# Fitting a minibinder to a GYD domain-containing protein

The surface covered by the binder in this study lies on a bacterial GYD domain-containing protein. It consists of helical segments and adjoining loops, with hydrophobic side chains set among charged ones.

Target sequence: MATYIILSKLGPHAFETPDGLKGIATLVREKLRKECPKATWVQSYGCMGSYDVVDIVESDDPQQIEKAVMIIRALGRSTTETLLATPWDEFLKAL

Starting minibinder, 94 residues: HRRVRLSRRGAYERARDLIRKYAEKYRDDEEVREALEELLEVVEEALEEPDSEDQLLDMAEAIYEAEARFEDEEHEAVFLGLWQLFAEQVGRLN

The two are predicted to dock like this:
């Protein structure tokens, strides 16, 4: 089981109204549920700053994360950066 | 102001008009015209039951799939406008 942090920035023309943003979120969520069943969304955040959405996702299958990222980029009309993450204390213990 | 809040049926009717307009504009590009005609069939089917959530989600997915077939900027604007129209309708479900 590995943890991934998906950092997303909505494109400049992704939506024009609050309902449009909600619609994108719904469509992306439904597509992810259908196509990435082996990835678990632990938490998601709407963010202020350089990124608009942060997703904490767990999976044993990195191809599930790759598929999720492509769905977010295409259907969500976003750009992404994805980090493989290890809890800090676990990271230090492995040194 | 161009931004008028459309009913779900109104959104399908707007999409039908836009699709017909662009299918005529790009009539000499068979691939684009065929993609638009396929979307038109989805719109016309949805107009028979415009309140169906399943049809609305299917419509949004069909637009996404049609857009994915083309990489040029000229056609991207056409499908982006259709996409935004239905993303707004999906957003109103909740």
């Amino acid at each position: 089981m590995a943890t991934y942090i998906i950092l997303s920035k909505l494109g400049p023309h992704a939506f024009e109204t609050p309902d449009g943003l909600k619609g994108i979120a719904t469509l992306v969520r439904e597509k992810l549920r259908k196509e990435c069943p082996k990835a678990t969304w632990v938490q998601s955040y709407g963010c202020m700053g350089s990124y608009d959405v942060v997703d904490i996702v767990e999976s044993d299958d990195p191809q599930q994360i790759e598929k999720a990222v492509m769905i977010i980029r295409a259907l969500g009309r976003s750009t992404t950066e994805t980090l493989l993450a290890t809890p800090w204390d676990e990271f230090l213990k492995a040194l | 102001h161009r931004r008028v809040r459309l009913s779900r049926r109104g959104a399908y009717e707007r999409a039908r008009d836009l699709i017909r307009k662009y299918a005529e504009k790009y009539r000499d590009d068979e691939e684009v015209r065929e993609a638009l005609e396929e979307l038109l069939e989805v719109v016309e089917e949805a107009l028979e039951e415009p309140d169906s959530e399943d049809q609305l989600l299917d419509m949004a997915e069909a637009i996404y799939e049609a857009e994915a077939r083309f990489e040029d900027e000229e056609h991207e604007a056409v499908f982006l406008g259709l996409w935004q129209l239905f993303a707004e309708q999906v957003g109103r479900l909740n």

On the target, one helical stretch runs from D19 to K34 and includes I24 and L27. Another supplies A74 to G76, while H13 to T17 and R77 lie in loops. All structures and effects described here were computed, and none was measured. The starting design, which had no reliable predicted pose, served as the first lead.

## 1. Positions 83 and 91

Substituting W to L at position 83 and G to W at position 91 made binding less likely, by the model. Neither design docked convincingly, so contacts offered no explanation.

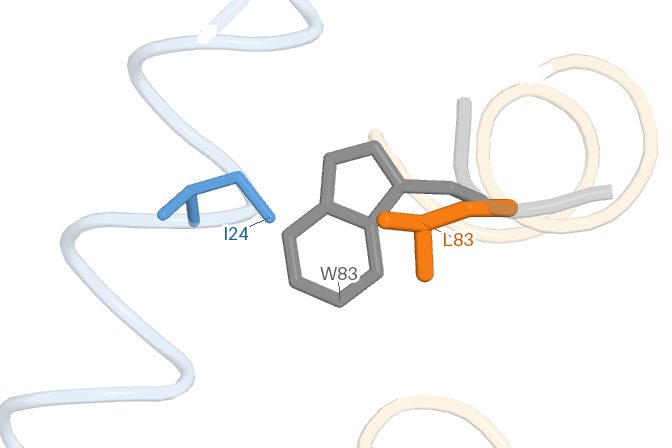
W to L at position 83 near target I24, with the old binder overlaid on the new pose (old side chain gray, new orange, target blue). Throughout, dashed lines are the polar contacts of just the one model drawn; some don't hold up in repeat predictions, and the text doesn't count them.

## 2. Positions 64 and 88

With Y to F at position 64 and E to K at position 88, the predicted chance of binding was about unchanged. F64 lay against target I24 and L27, and K88 formed a salt bridge with target D19. Plausible as these contacts were, the starting design remained the lead.

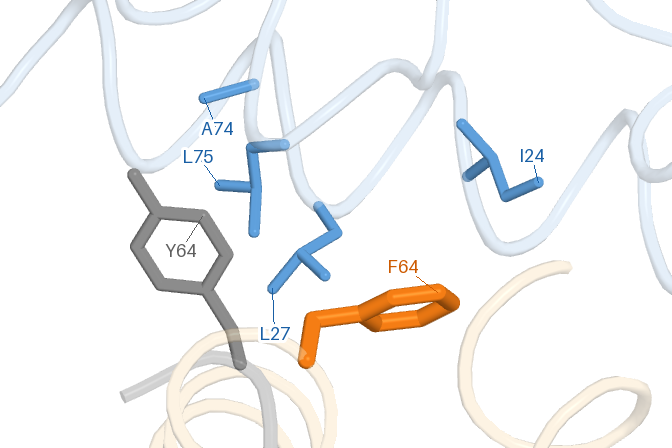
Y to F at position 64, with target I24, L27 and L75.

## 3. Position 64

Y to R at position 64 gave a design more likely to bind, by the model, and it became the current lead. This third-helix arginine touched target I24 and R77 and hydrogen-bonded to the L75 backbone. Its long chain and polar tip probably suited a spot offering both hydrophobic surface and an accessible carbonyl.

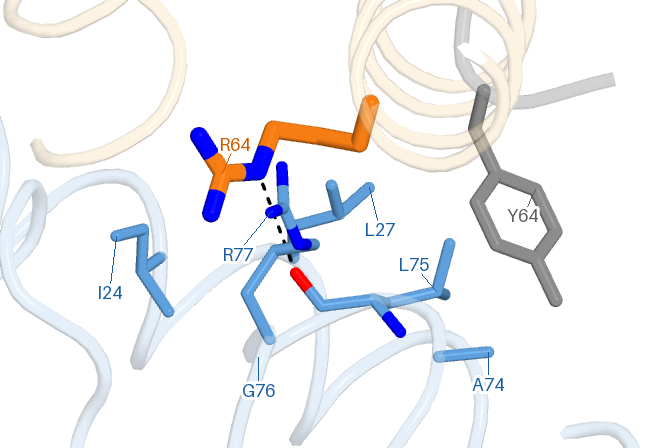
Y to R at position 64, with target I24, L75 and R77.

## 4. Positions 84 and 91

Q to N at position 84 and G to Y at position 91 raised the modelled likelihood of binding, and both were kept. These fourth-helix positions had only grazed the target. Now N84 hydrogen-bonded to target E16 and Y91 rested on K22, while R64 gained a bond to the A14 backbone. Either substitution could have been responsible.

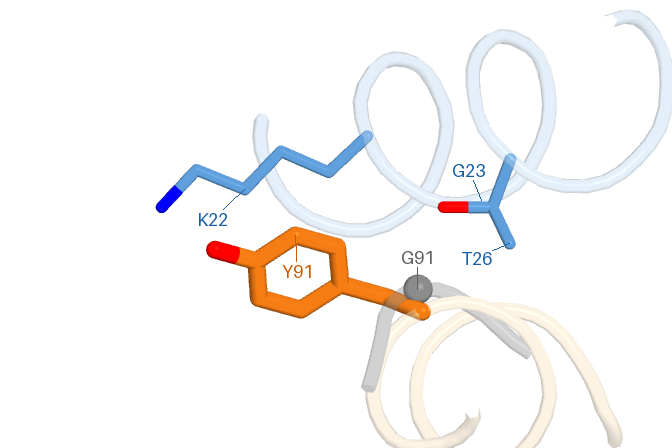
G to Y at position 91, with target K22, G23 and T26.

## 5. Positions 60, 80 and 88

A design with A to I at position 60, L to V at position 80 and E to W at position 88 was far less likely to bind, by the model. It had no dependable pose. A60 had touched target L27, and L80 target E16. Crowding at position 60 may have outweighed removing E88's charge from beside target D19.

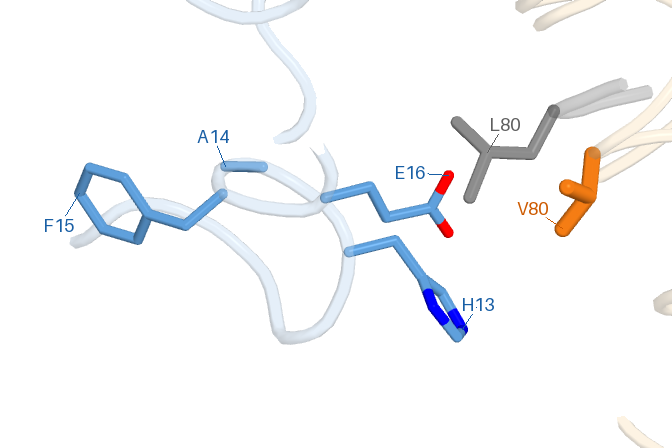
L to V at position 80, with target H13 to E16.

## 6. Position 61

E to D at position 61 made predicted binding far less likely. The glutamate had lain against target K31 and L75 and formed a salt bridge with K31. Aspartate kept the charge but gave no reliable pose, suggesting that reach mattered.

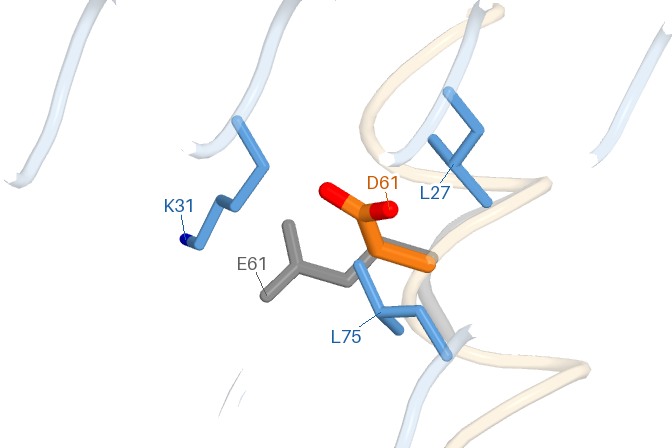
E to D at position 61, overlaid on the earlier pose, with target K31 and L75.

## 7. Position 64

After R to F at position 64, the model rated binding far less likely and could not place the binder with confidence. Phenylalanine could offer hydrophobic contact, but nothing to replace arginine's hydrogen bonds to the target backbone at A14 and L75.

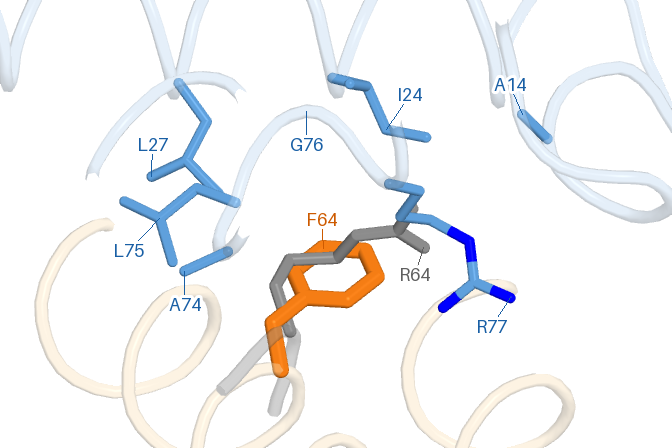
R to F at position 64, with target A14, I24 and L75.

## 8. Position 80

L to E at position 80 left the design less likely to bind, by the model. Like leucine, the glutamate touched target E16, but it brought negative charges together, a probable source of repulsion.

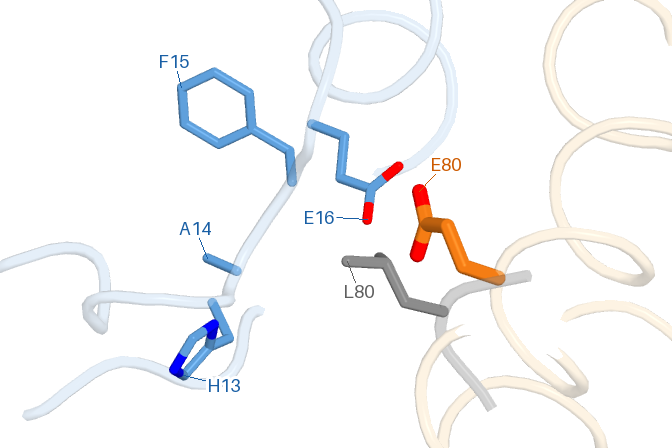
L to E at position 80, with target H13 to E16.

## 9. Positions 84 and 87

Combining N to E at position 84 with A to P at position 87 sharply lowered the predicted chance of binding. The pose became uncertain. An acid replaced the hydrogen-bonding partner of target E16, and proline may have distorted the helix where it skimmed target D19, G20 and G23.

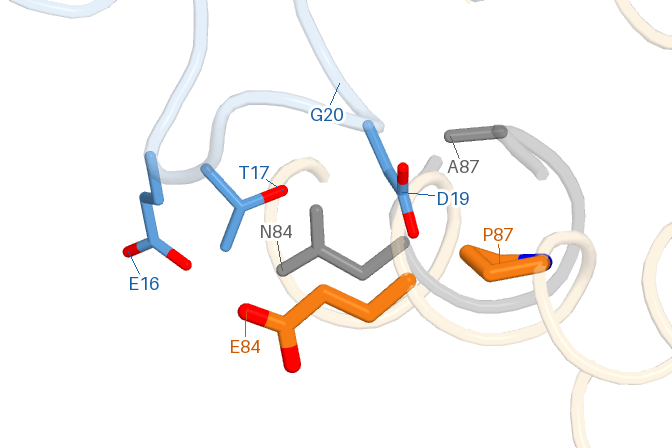
N to E at position 84 and A to P at position 87, overlaid on the earlier pose, with target E16, D19 and G20.

## 10. Positions 67, 68 and 94

E to K at position 67, A to I at position 68 and N to I at position 94 made binding far less likely, by the model. No credible pose remained. Lysine may have repelled target R77, which E67 had contacted. Isoleucine also added bulk near target A74 and removed the side chain of N94, a hydrogen-bonding partner of target T26 and R29.

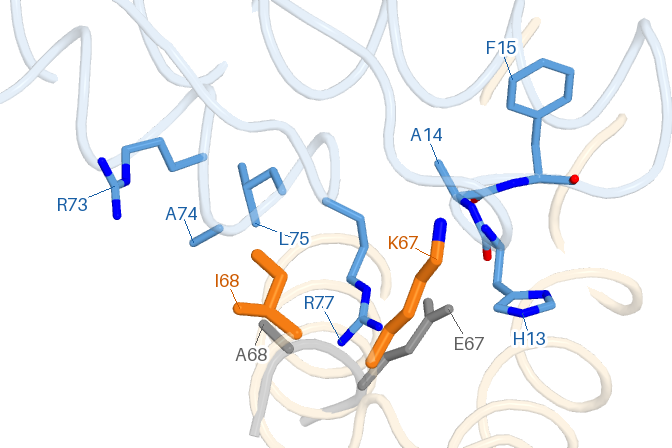
E to K at position 67 and A to I at position 68, overlaid on the earlier pose, with target A74 and R77.

## 11. Positions 54 and 60

The model judged D to S at position 54 with A to Y at position 60 far less likely to bind. Docking became unreliable. Serine could not reproduce D54's salt bridge with target K34, and tyrosine may have been too large beside target L27.

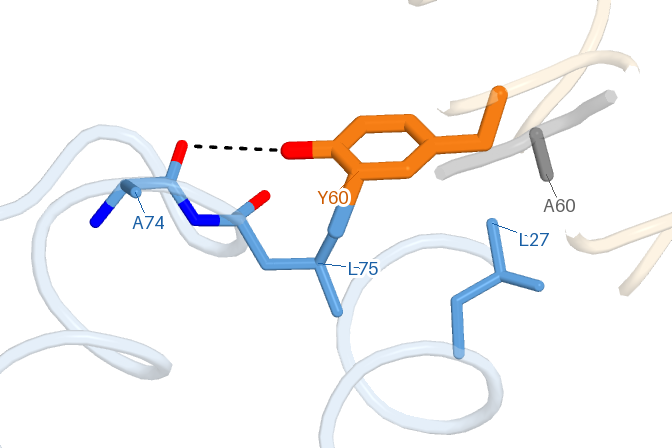
A to Y at position 60, with target L27, A74 and L75.

## 12. Positions 64 and 94

With R to A at position 64 and N to Y at position 94, predicted binding became much less likely. The binder had no settled pose. Losing arginine's backbone bonds fitted the result of design 7, although N94's bonds to target T26 and R29 could also have mattered.

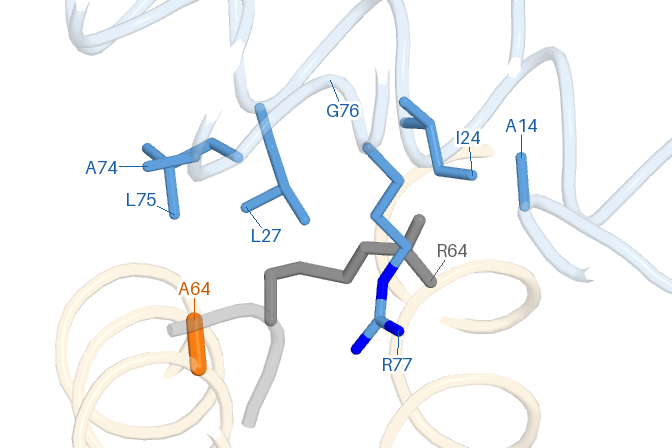
R to A at position 64, with target A14, I24 and L75.

## 13. Positions 53, 67 and 72

E to D at positions 53 and 67, with D to S at position 72, produced a new lead, more likely to bind by the model. Position 67 exchanged a backbone hydrogen bond to target R77 for a salt bridge, and W83 gained a bond to the target's G20 backbone. Loop positions 53 and 72 made no lasting target contact, which pointed to D67 without isolating it.

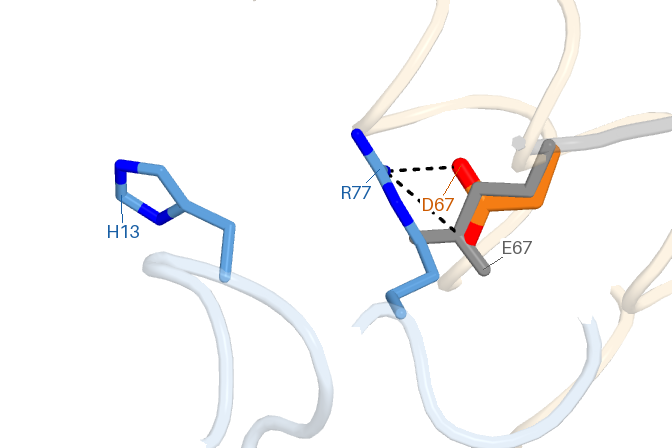
E to D at position 67, with target H13 and R77.

## 14. Position 83

W to F at position 83 increased the modelled likelihood of binding and was carried forward. Tryptophan had touched target G20, G23, I24 and L27. Phenylalanine gave up the G20 hydrogen bond and settled against I24 and L75, while binder L57 reached target K31. The smaller ring apparently fitted this hydrophobic patch better.

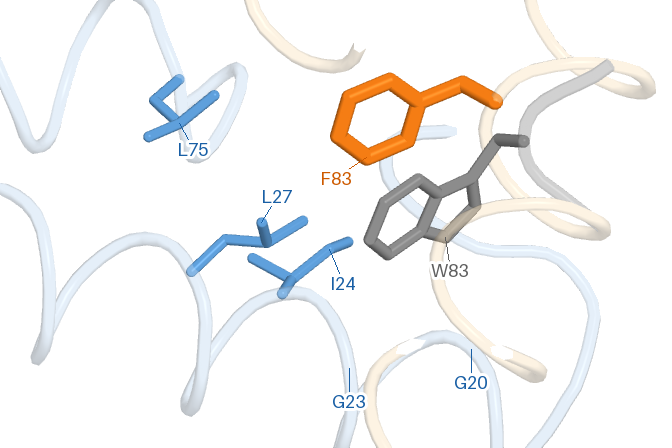
W to F at position 83, with target G20, I24, L27 and L75.

## 15. Positions 83 and 92

F to M at position 83 and R to I at position 92 left binding far less likely, by the model. The pose was no longer trustworthy. A flexible chain replaced the ring against target I24 and L75, and R92's salt bridge with target D19 was removed; either could have been costly.

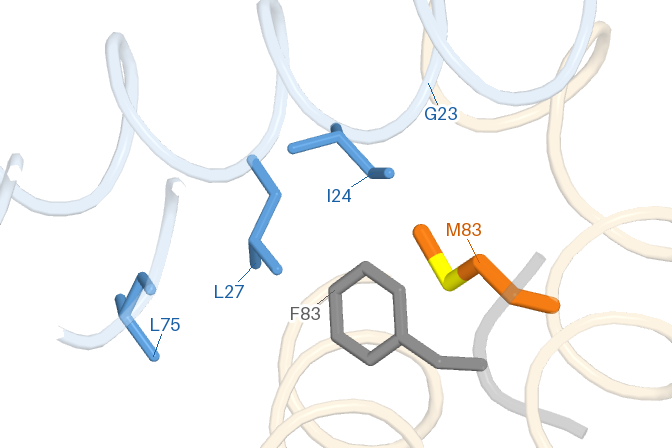
F to M at position 83, with target I24, L27 and L75.

## 16. Positions 60 and 91

The predicted chance of binding fell steeply with A to V at position 60 and Y to H at position 91. The model found no firm pose. Valine may have crowded target L27, or histidine may have covered target D19 and K22 less well than tyrosine had.

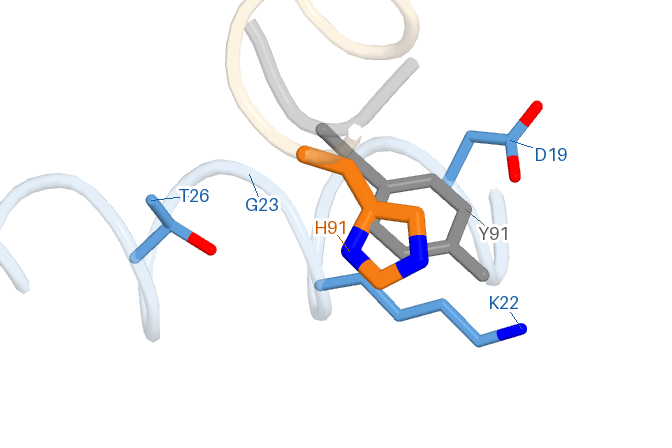
Y to H at position 91, with target D19, K22 and T26.

## 17. Position 12

Y to F at position 12 was less likely to bind, by the model. Neither residue kept contact with the target from this first-helix position. Elsewhere, binder L57 lost target K31 while E61 regained L75, but such mixed changes did not explain the decline.

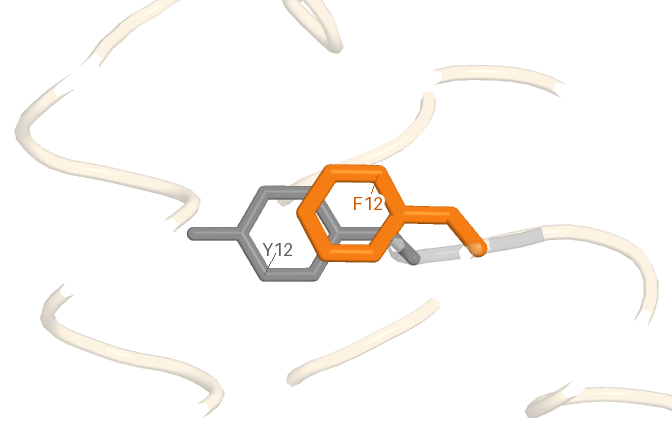
Y to F at position 12, with no target residue close enough to draw.

## 18. Positions 11 and 80

A to V at position 11 with L to A at position 80 made predicted binding more likely, and this design became the current lead. Position 11 had no stable target contact. A80 still touched target H13 but no longer R77, and binder D53 ceased to lie near the like charge of target E30. Neither substitution was tested alone.

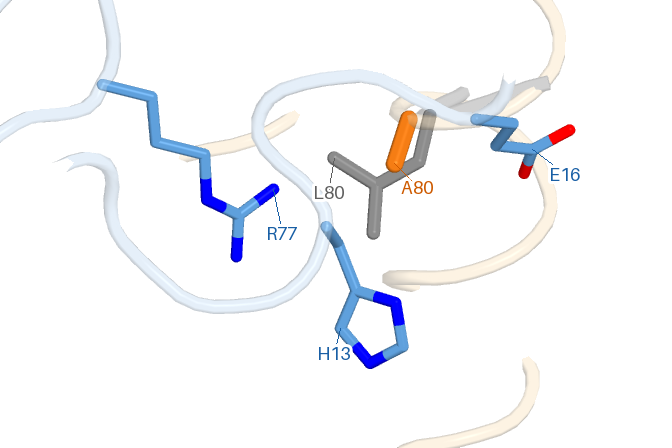
L to A at position 80, with target H13, E16 and R77.

## 19. Position 55

Q to A at position 55 made binding far less likely, by the model. Neither side chain held a target contact, yet the pose shifted. Binder L57 lost target K31, F83 lost L75, and N84 lost its bond to the E16 backbone, despite new contacts elsewhere. The effect was presumably indirect.

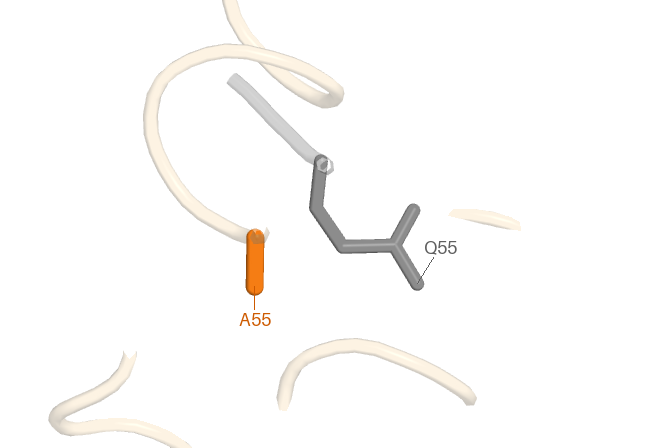
Q to A at position 55, with no target residue close enough to draw.

## What the target favors

Design 18 was the best overall, with a confidently predicted interface, and was far more likely to bind than the start, by the model. It accumulated the substitutions of designs 3, 4, 13, 14 and 18.

Final sequence: HRRVRLSRRGVYERARDLIRKYAEKYRDDEEVREALEELLEVVEEALEEPDSDDQLLDMAEAIREADARFESEEHEAVFAGLFNLFAEQVYRLN

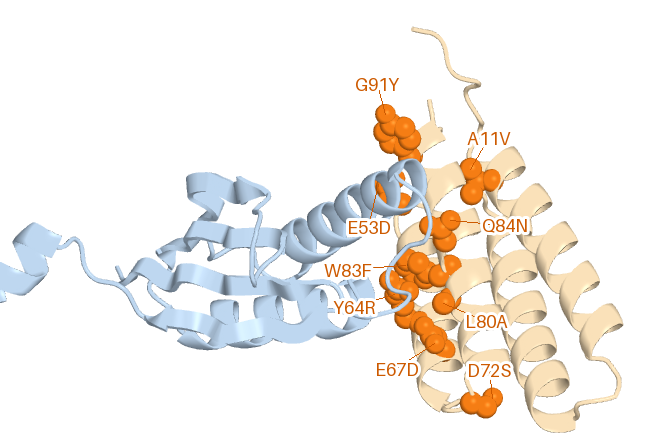
The final complex, with the target pale blue, the binder pale orange and side chains that differ from the start as orange spheres.

The predictions favored an interface carried by the binder's third and fourth helices. Single substitutions gave the clearest preferences: arginine at 64 to bond with the target backbone at A14 and L75, phenylalanine at 83 against target I24 and L75, and glutamate at 61 to reach target K31.

Less directly, they favored acids at 54 and 67 facing target K34 and R77, a neutral amide at 84 beside target E16 and T17, and tyrosine at 91 over target D19 and K22. Alanine appeared to suit positions 60, 80 and 87, while binder L57 and V90 helped cover target L27.

The predictions argued against an acid at 80 beside target E16, and against replacing binder Y12 with phenylalanine or Q55 with alanine, although neither held a target contact. Bulk at 60, lysine at 67 and proline at 87 also looked best avoided, though each was tried only alongside other substitutions.